Engineer: What surface does this nanobody cover? The target is the DAC domain of the DNA integrity scanning protein DisA from Thermotoga petrophila.

Target sequence: PQELIEKIKLISPGTELRKALDDIINANFGALIFLVDDPKKYEDIIQGGFWLDTDFSAEKLYELSKMDGAIVLSEDITKIYYANVHLVPDPTIPTGETGTRHRTAERLAKQTGKVVIAVSRRRNIISLYYKNYKYVVNQVD

Starting binder: QLQLVESGGGLVQAGGSMRLSCAASRNIARMQMGWHRQAPGKQRELVAKIVGSFTLYADSVKGRFTISRDNTKNTVYLQMNSLKVEDTAVYYCAATEEGSRDSYWGQGTQVTVSS

Predicted structure:
């Protein structure tokens, strides 16, 4: 669908977000990234960590990915709201994923209707979850 | 319940260097620490922030100032090099606990840069 295509463009080669994701994979880190319109709407899901509220850059996202937990960005990829947070989706939402990071991402996307991105260090893949959709990018692409 | 005490301010000539210290009354390892400043007639502004190994700087100080921390001494530092007259301000230490947006503040220390 058209709306999924627009979300997939966020991680297209050449975007600043994709540059950071590729750097994260190349450094053998994982990542969990939650994109929101208004972070105040999700305070019940976002636990712990640090409110940063700083301008986005690929370098900052890469450096913050070294911390445990998740990073929360604005939907237009202009702000980094939180880092080192624990994302707590509704555990009753079904997921076909096996790893904790990817299970969280899938549930959260279904629950909120927002984009959630997970990076697997082991498989070198980027997974984008949006509503009930999943889109996978292998680094070779 | 958290007290922050700044020290190291004073008078310094333009082009010079100065190091500020902020002593905390308890462990800061899990805190976001920062330095802010307020010049006469201006709003308080962020200068530098540190959380874990991540550091962040205002554009006006990048390349000249360095924030660091010594968790064993519960102390945060601001190394200020190549000081300019416009760096003249009261410098405040701030701390924010994990999961909170509320900050603790020190009393401030005056930095005056003379031409």
């Amino acid at each position: 669908p058209q709306e999924l295509i627009e979300k997939i463009k966020l991680i297209s080669p050449g975007t600043e977000l994709r540059k950071a994701l590729d750097d994260i994979i190349n450094a053998n880190f994982g990542a969990l990234i939650f994109l929101v319109d208004d972070p105040k709407k999700y305070e019940d899901i976002i636990q712990g960590g640090f409110w940063l509220d700083t301008d986005f850059s690929a370098e900052k996202l890469y450096e913050l990915s070294k911390m445990d937990g998740a990073i929360v960005l604005s939907e237009d990829i202009t702000k980094i709201y939180y880092a080192n947070v624990h994302l707590v989706p509704d555990p009753t939402i079904p997921t076909g994923e096996t790893g904790t990071r990817h299970r969280t991402a899938e549930r959260l996307a279904k629950q909120t209707g927002k984009v959630v991105i997970a990076v697997s260090r082991r498989r070198n893949i980027i997974s984008l979850y949006y509503k009930n959709y999943k889109y996978v990018v292998n680094q070779v692409d | 319940q958290l007290q922050l005490v700044e020290s190291g301010g004073g008078l310094v000539q333009a082009g010079g260097s100065m190091r500020l210290s902020c002593a905390a009354s308890r462990n800061i390892a899990r805190m976001q620490m920062g330095w802010h400043r307020q010049a006469p007639g201006k709003q308080r502004e962020l200068v530098a922030k540190i959380v874990g190994s991540f550091t962040l700087y205002a554009d006006s100080v990048k390349g000249r100032f360095t924030i660091s921390r010594d968790n064993t001494k519960n102390t945060v530092y601001l190394q200020m090099n190549s000081l300019k007259v416009e760096d003249t301000a009261v410098y405040y230490c701030a701390a924010t606990e994990e999961g909170s947006r509320d900050s603790y503040w020190g009393q401030g220390t005056q930095v005056t840069v003379s031409s």

Analyst: It covers a target loop bearing the aromatic F50 and W51, along with neighboring strands and helices that carry charged residues such as E43 and K60. Numbering is sequential along each chain, with no antibody scheme. The structures and binding effects here are computed predictions, not experimental findings.

Engineer: Is T96I in CDR3 an improvement over the start?

Analyst: No, it is predicted to be on par. Threonine only grazes target F50, and isoleucine finds no steady partner. Binder R30 gains contacts with target F50 and N84, but binder Q32 loses its packing on F50. The start remains the working design.

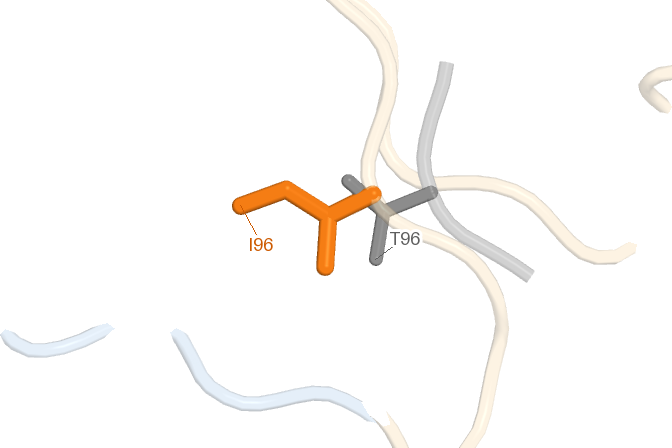
The T96I site, with the old side chain gray and the new one orange; target residues, blue in close-ups, are too distant to appear. The close-ups each come from a single predicted structure, whose polar contacts are dashed; the text follows the consensus of the predictions, so the two can differ.

Engineer: With F54Y, E98Q and R101N, does the binder attach better?

Analyst: No, it is predicted to attach far less well. Binder F54 originally rests on target K60, E63 and L64, and binder E98 on the target loop. Binder R101 forms a salt bridge with target E43, which neutral asparagine cannot make. The variant has no reliable pose, however, so no single substitution can be blamed.

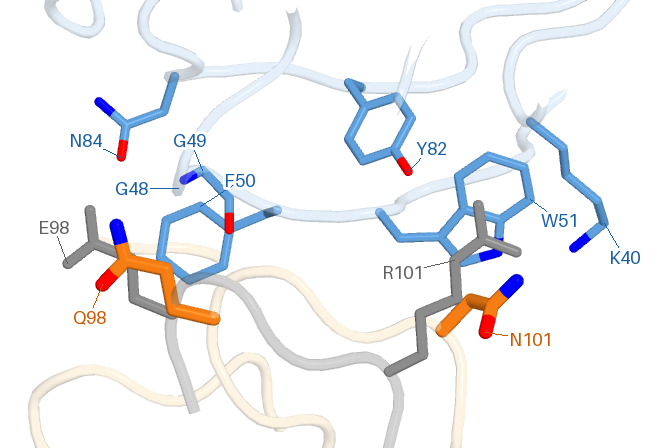
E98Q and R101N with target K40, F50, W51, Y82 and N84.

Engineer: How do Q32V, S53D and E98R affect binding strength?

Analyst: Predicted strength is about the same, so they are dropped. Valine gives up a hydrogen bond to the target W51 backbone but adds packing on target L52. Arginine gains a hydrogen bond to target N84, while binder position 53 has no lasting contact either way.

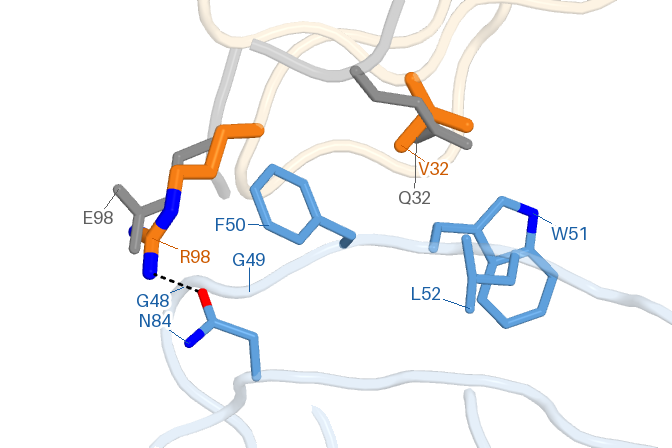
Q32V and E98R beside target G48 through L52 and N84.

Engineer: Is R101K an improvement?

Analyst: No, it is modelled as on par, and arginine stays. Lysine keeps the salt bridge to target E43 and the packing on W51, losing the hydrogen bond to Y82. That suggests a long, positive side chain matters more than this hydrogen bond.

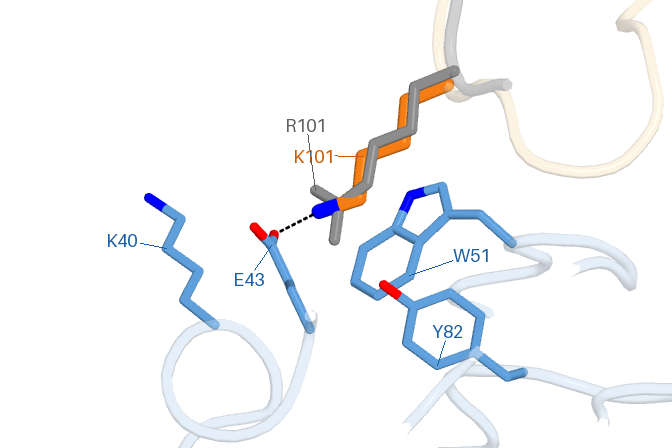
R101K with target K40, E43, W51 and Y82.

Engineer: Does the binder attach better after R30L and F54M?

Analyst: No, predicted attachment is far weaker, with no dependable pose. Binder R30 only brushes target F50, whereas binder F54 lies against a target helix. Trading its rigid ring for flexible methionine is the likelier cause, though the pair does not isolate it.

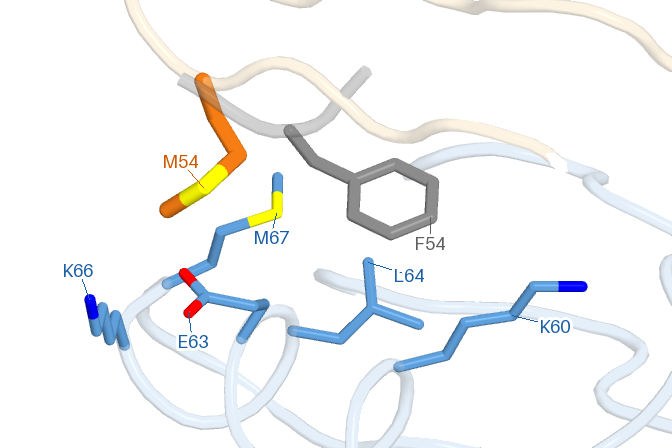
F54M with target K60, E63, L64, K66 and M67.

Engineer: What is the impact of just Q32V and E98R?

Analyst: Predicted binding strength increases, and this becomes the working design. Nonpolar valine in CDR1 sits against target F50 and L52, a plausible match for those hydrophobic side chains. Arginine lies along target G48, G49 and F50, as glutamate does, but also hydrogen-bonds to the side chain and backbone of N84. The two share the credit. The earlier variant that includes S53D shows no gain, so that aspartate appears to carry a cost there, which its contacts do not explain.

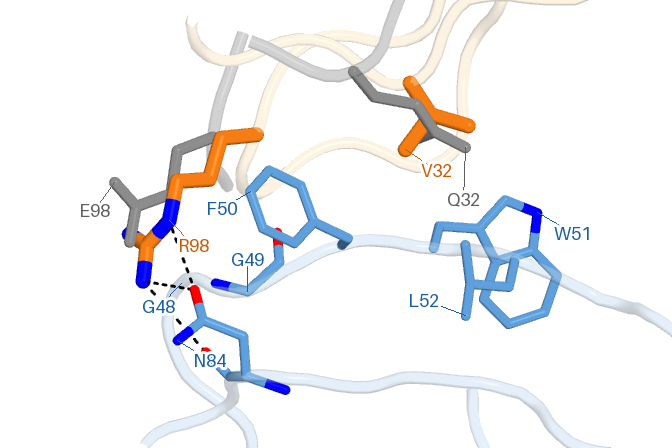
Q32V and E98R against target G48, G49, F50, L52 and N84.

Engineer: Is M31A an improvement over that working design?

Analyst: Yes, a slight predicted improvement, and it is kept. Methionine has no stable target contact and alanine merely skims target F50, so the contacts say little about why.

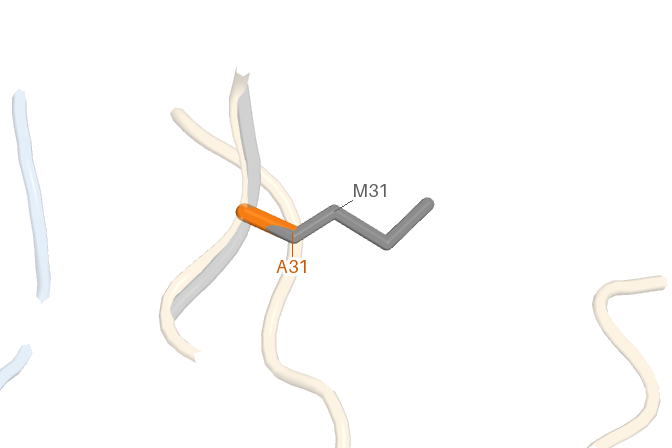
M31A, with no target residue near enough to be drawn.

Engineer: Do F54Y and L56N in CDR2 make the binder attach better?

Analyst: No, it is expected to attach less well. Tyrosine holds on to target K60 and L64 but loses E63. Leucine packs against target T54, whereas asparagine hardly reaches T54 or K60. Giving up that packing without gaining a polar bond may hurt, as may tyrosine's added hydroxyl.

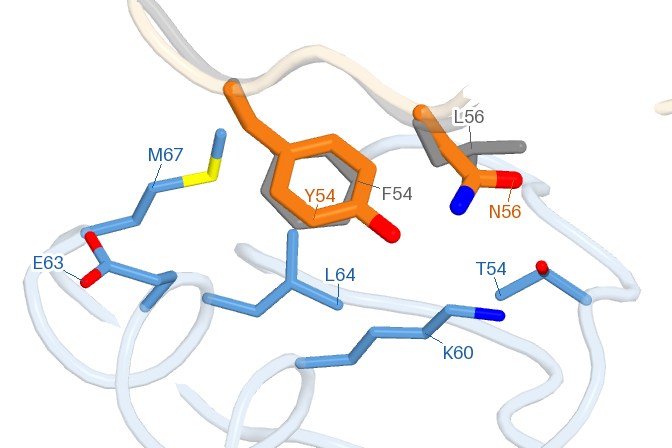
F54Y and L56N with target T54, K60, E63, L64 and M67.

Engineer: What does R98P do to binding strength?

Analyst: Computed strength decreases, so arginine stays. Proline retains target F50 but loses G48, G49 and both hydrogen bonds to N84, and binder R101 stops packing on target Y82. Proline is short, restricts the backbone and cannot donate a hydrogen bond, all plausible reasons for the loss.

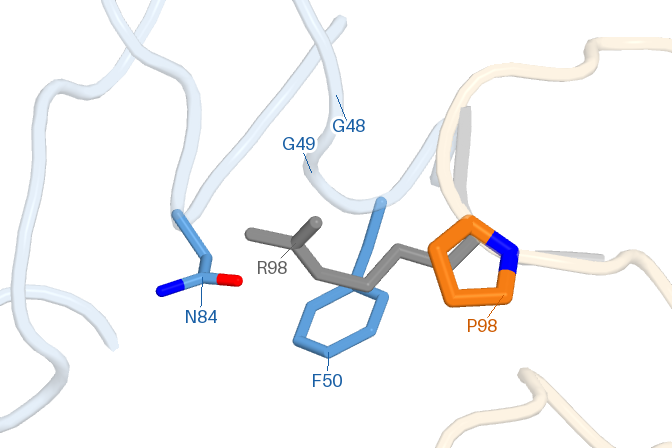
R98P with target G48, G49, F50 and N84.

Engineer: Is the variant with G52E, T55I and L56D an improvement?

Analyst: Yes, it is a predicted improvement, and all three enter the working design. Binder E52 reaches target F50 and M67, where glycine offers no side chain. Binder D56 replaces leucine's packing with a hydrogen bond to target T54 and a salt bridge to K60, a charge pairing unavailable to the earlier asparagine. Binder position 55 has no steady contact before or after, and binder F54 loses target E63. The new contacts probably drive the gain, but no substitution is isolated.

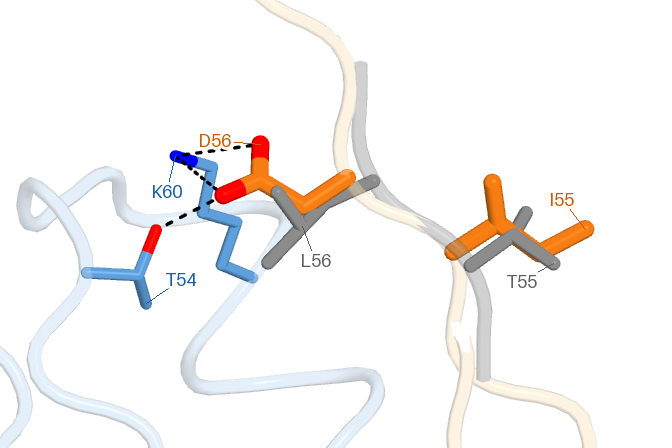
L56D and T55I with target T54 and K60.

Engineer: After A31S, V51A and E52M, does the binder attach better?

Analyst: No, it is predicted to attach about as before, and none is kept. Serine loses a marginal touch on target F50, while alanine at binder position 51 still packs on that ring. Methionine covers target F50 and M67 as glutamate does, suggesting that binder position 52 contributes packing more than charge.

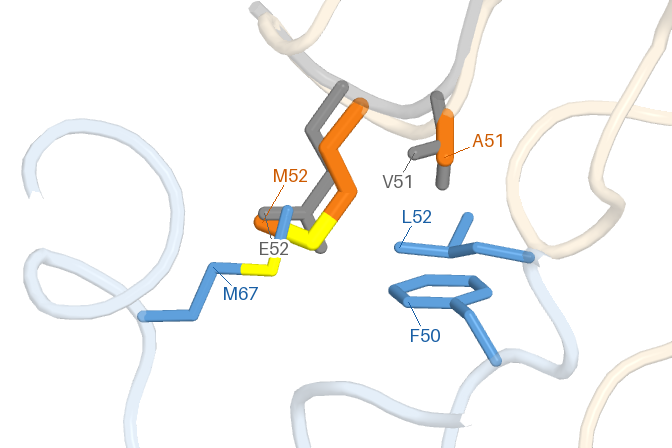
V51A and E52M with target F50, L52 and M67.

Engineer: How do R30E, S53D and T96I change binding strength?

Analyst: Modelled strength is essentially unaffected, so the working design stands. Binder position 30 only grazes target F50 with either charge, and binder position 53 still lacks a partner. Binder T96 by now packs on target W51, and isoleucine, similarly branched, does likewise.

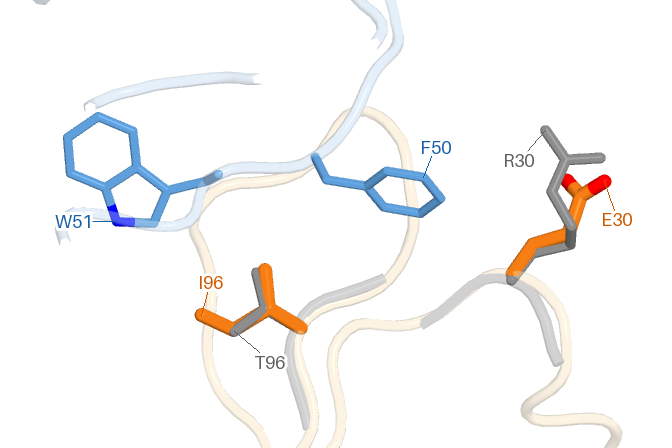
T96I and R30E with target F50 and W51.

Engineer: Is R30N with T96I an improvement?

Analyst: No, the prediction puts it on par, and neither is carried forward. The faint contact with target F50 and the packing on W51 both persist, so the new side chains seem to add little.

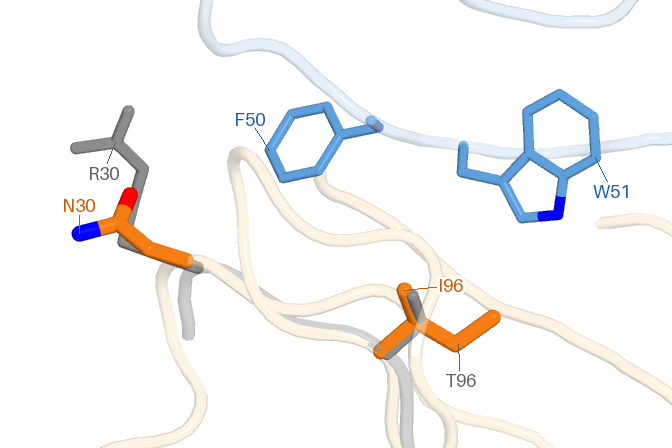
T96I and R30N with target F50 and W51.

Engineer: Does combining R30N, E52M and R98E make it attach better?

Analyst: No, it is predicted to attach far less well, and the pose shifts. Binder N30 still skims target F50, but glutamate loses arginine's contacts with target G49 and N84. Binder position 52 leaves target F50 and now meets E63, L64, K66 and M67, while binder V32 loses target L52. Since R30N and E52M are tolerated in other variants, the charge reversal is the main suspect, though the combination may matter.

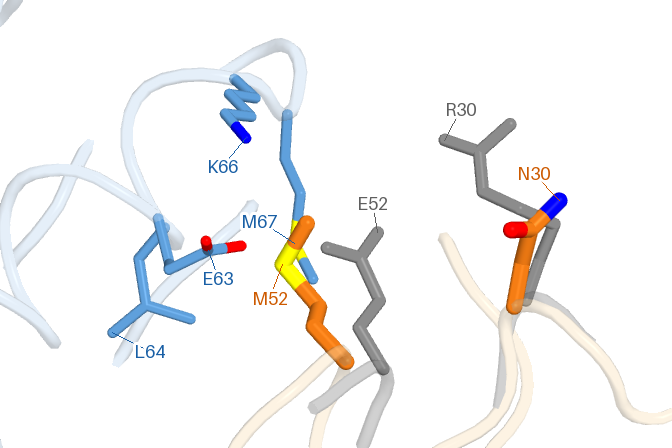
E52M and R30N with target E63, L64, K66 and M67, the old binder laid onto the new pose.

Engineer: What is the impact of R30W?

Analyst: Predicted binding strength is about unchanged, and arginine stays. Even bulky tryptophan only brushes target F50, consistent with a position at the rim of the interface. Binder E52 loses target F50 and binder T96 loses target W51, without evident cost.

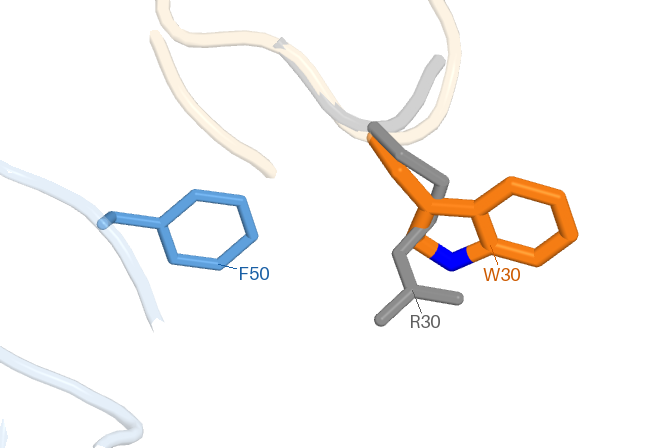
R30W with target F50.

Engineer: Which design comes out best overall?

Analyst: The one carrying M31A, Q32V, G52E, T55I, L56D and E98R. It is predicted to bind far better than the start, with a confidently modelled interface.

Its sequence: QLQLVESGGGLVQAGGSMRLSCAASRNIARAVMGWHRQAPGKQRELVAKIVESFIDYADSVKGRFTISRDNTKNTVYLQMNSLKVEDTAVYYCAATERGSRDSYWGQGTQVTVSS

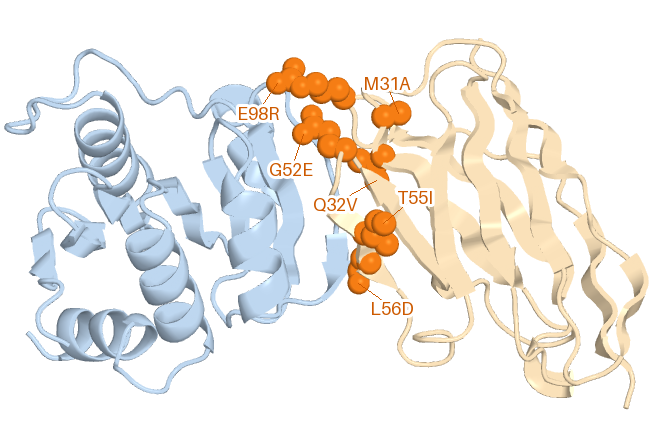
The final complex, with the target pale blue, the binder pale orange and side chains that differ from the start as orange spheres.

Engineer: So what does this target want from a binder?

Analyst: The predictions favor packing around target F50, supplied by binder V32, V51, E52 and R98, with polar anchors nearby. In CDR3, they favor arginine at 98 to reach target N84, and arginine or lysine at 101 to pair with target E43 and lie on W51. Binder G99 and K49 hydrogen-bond to the target backbone, though neither is varied.

In CDR2, the favored combination is a long side chain at 52 against target M67, phenylalanine at 54 against target K60 and L64, and aspartate at 56 for target T54 and K60. Binder positions 30 and 96 accept changes without predicted benefit. The substitutions to avoid are proline at binder position 98 and probably a return to glutamate there. Replacing binder F54 or removing the charge at 101 also looks risky, although that evidence comes only from combined substitutions.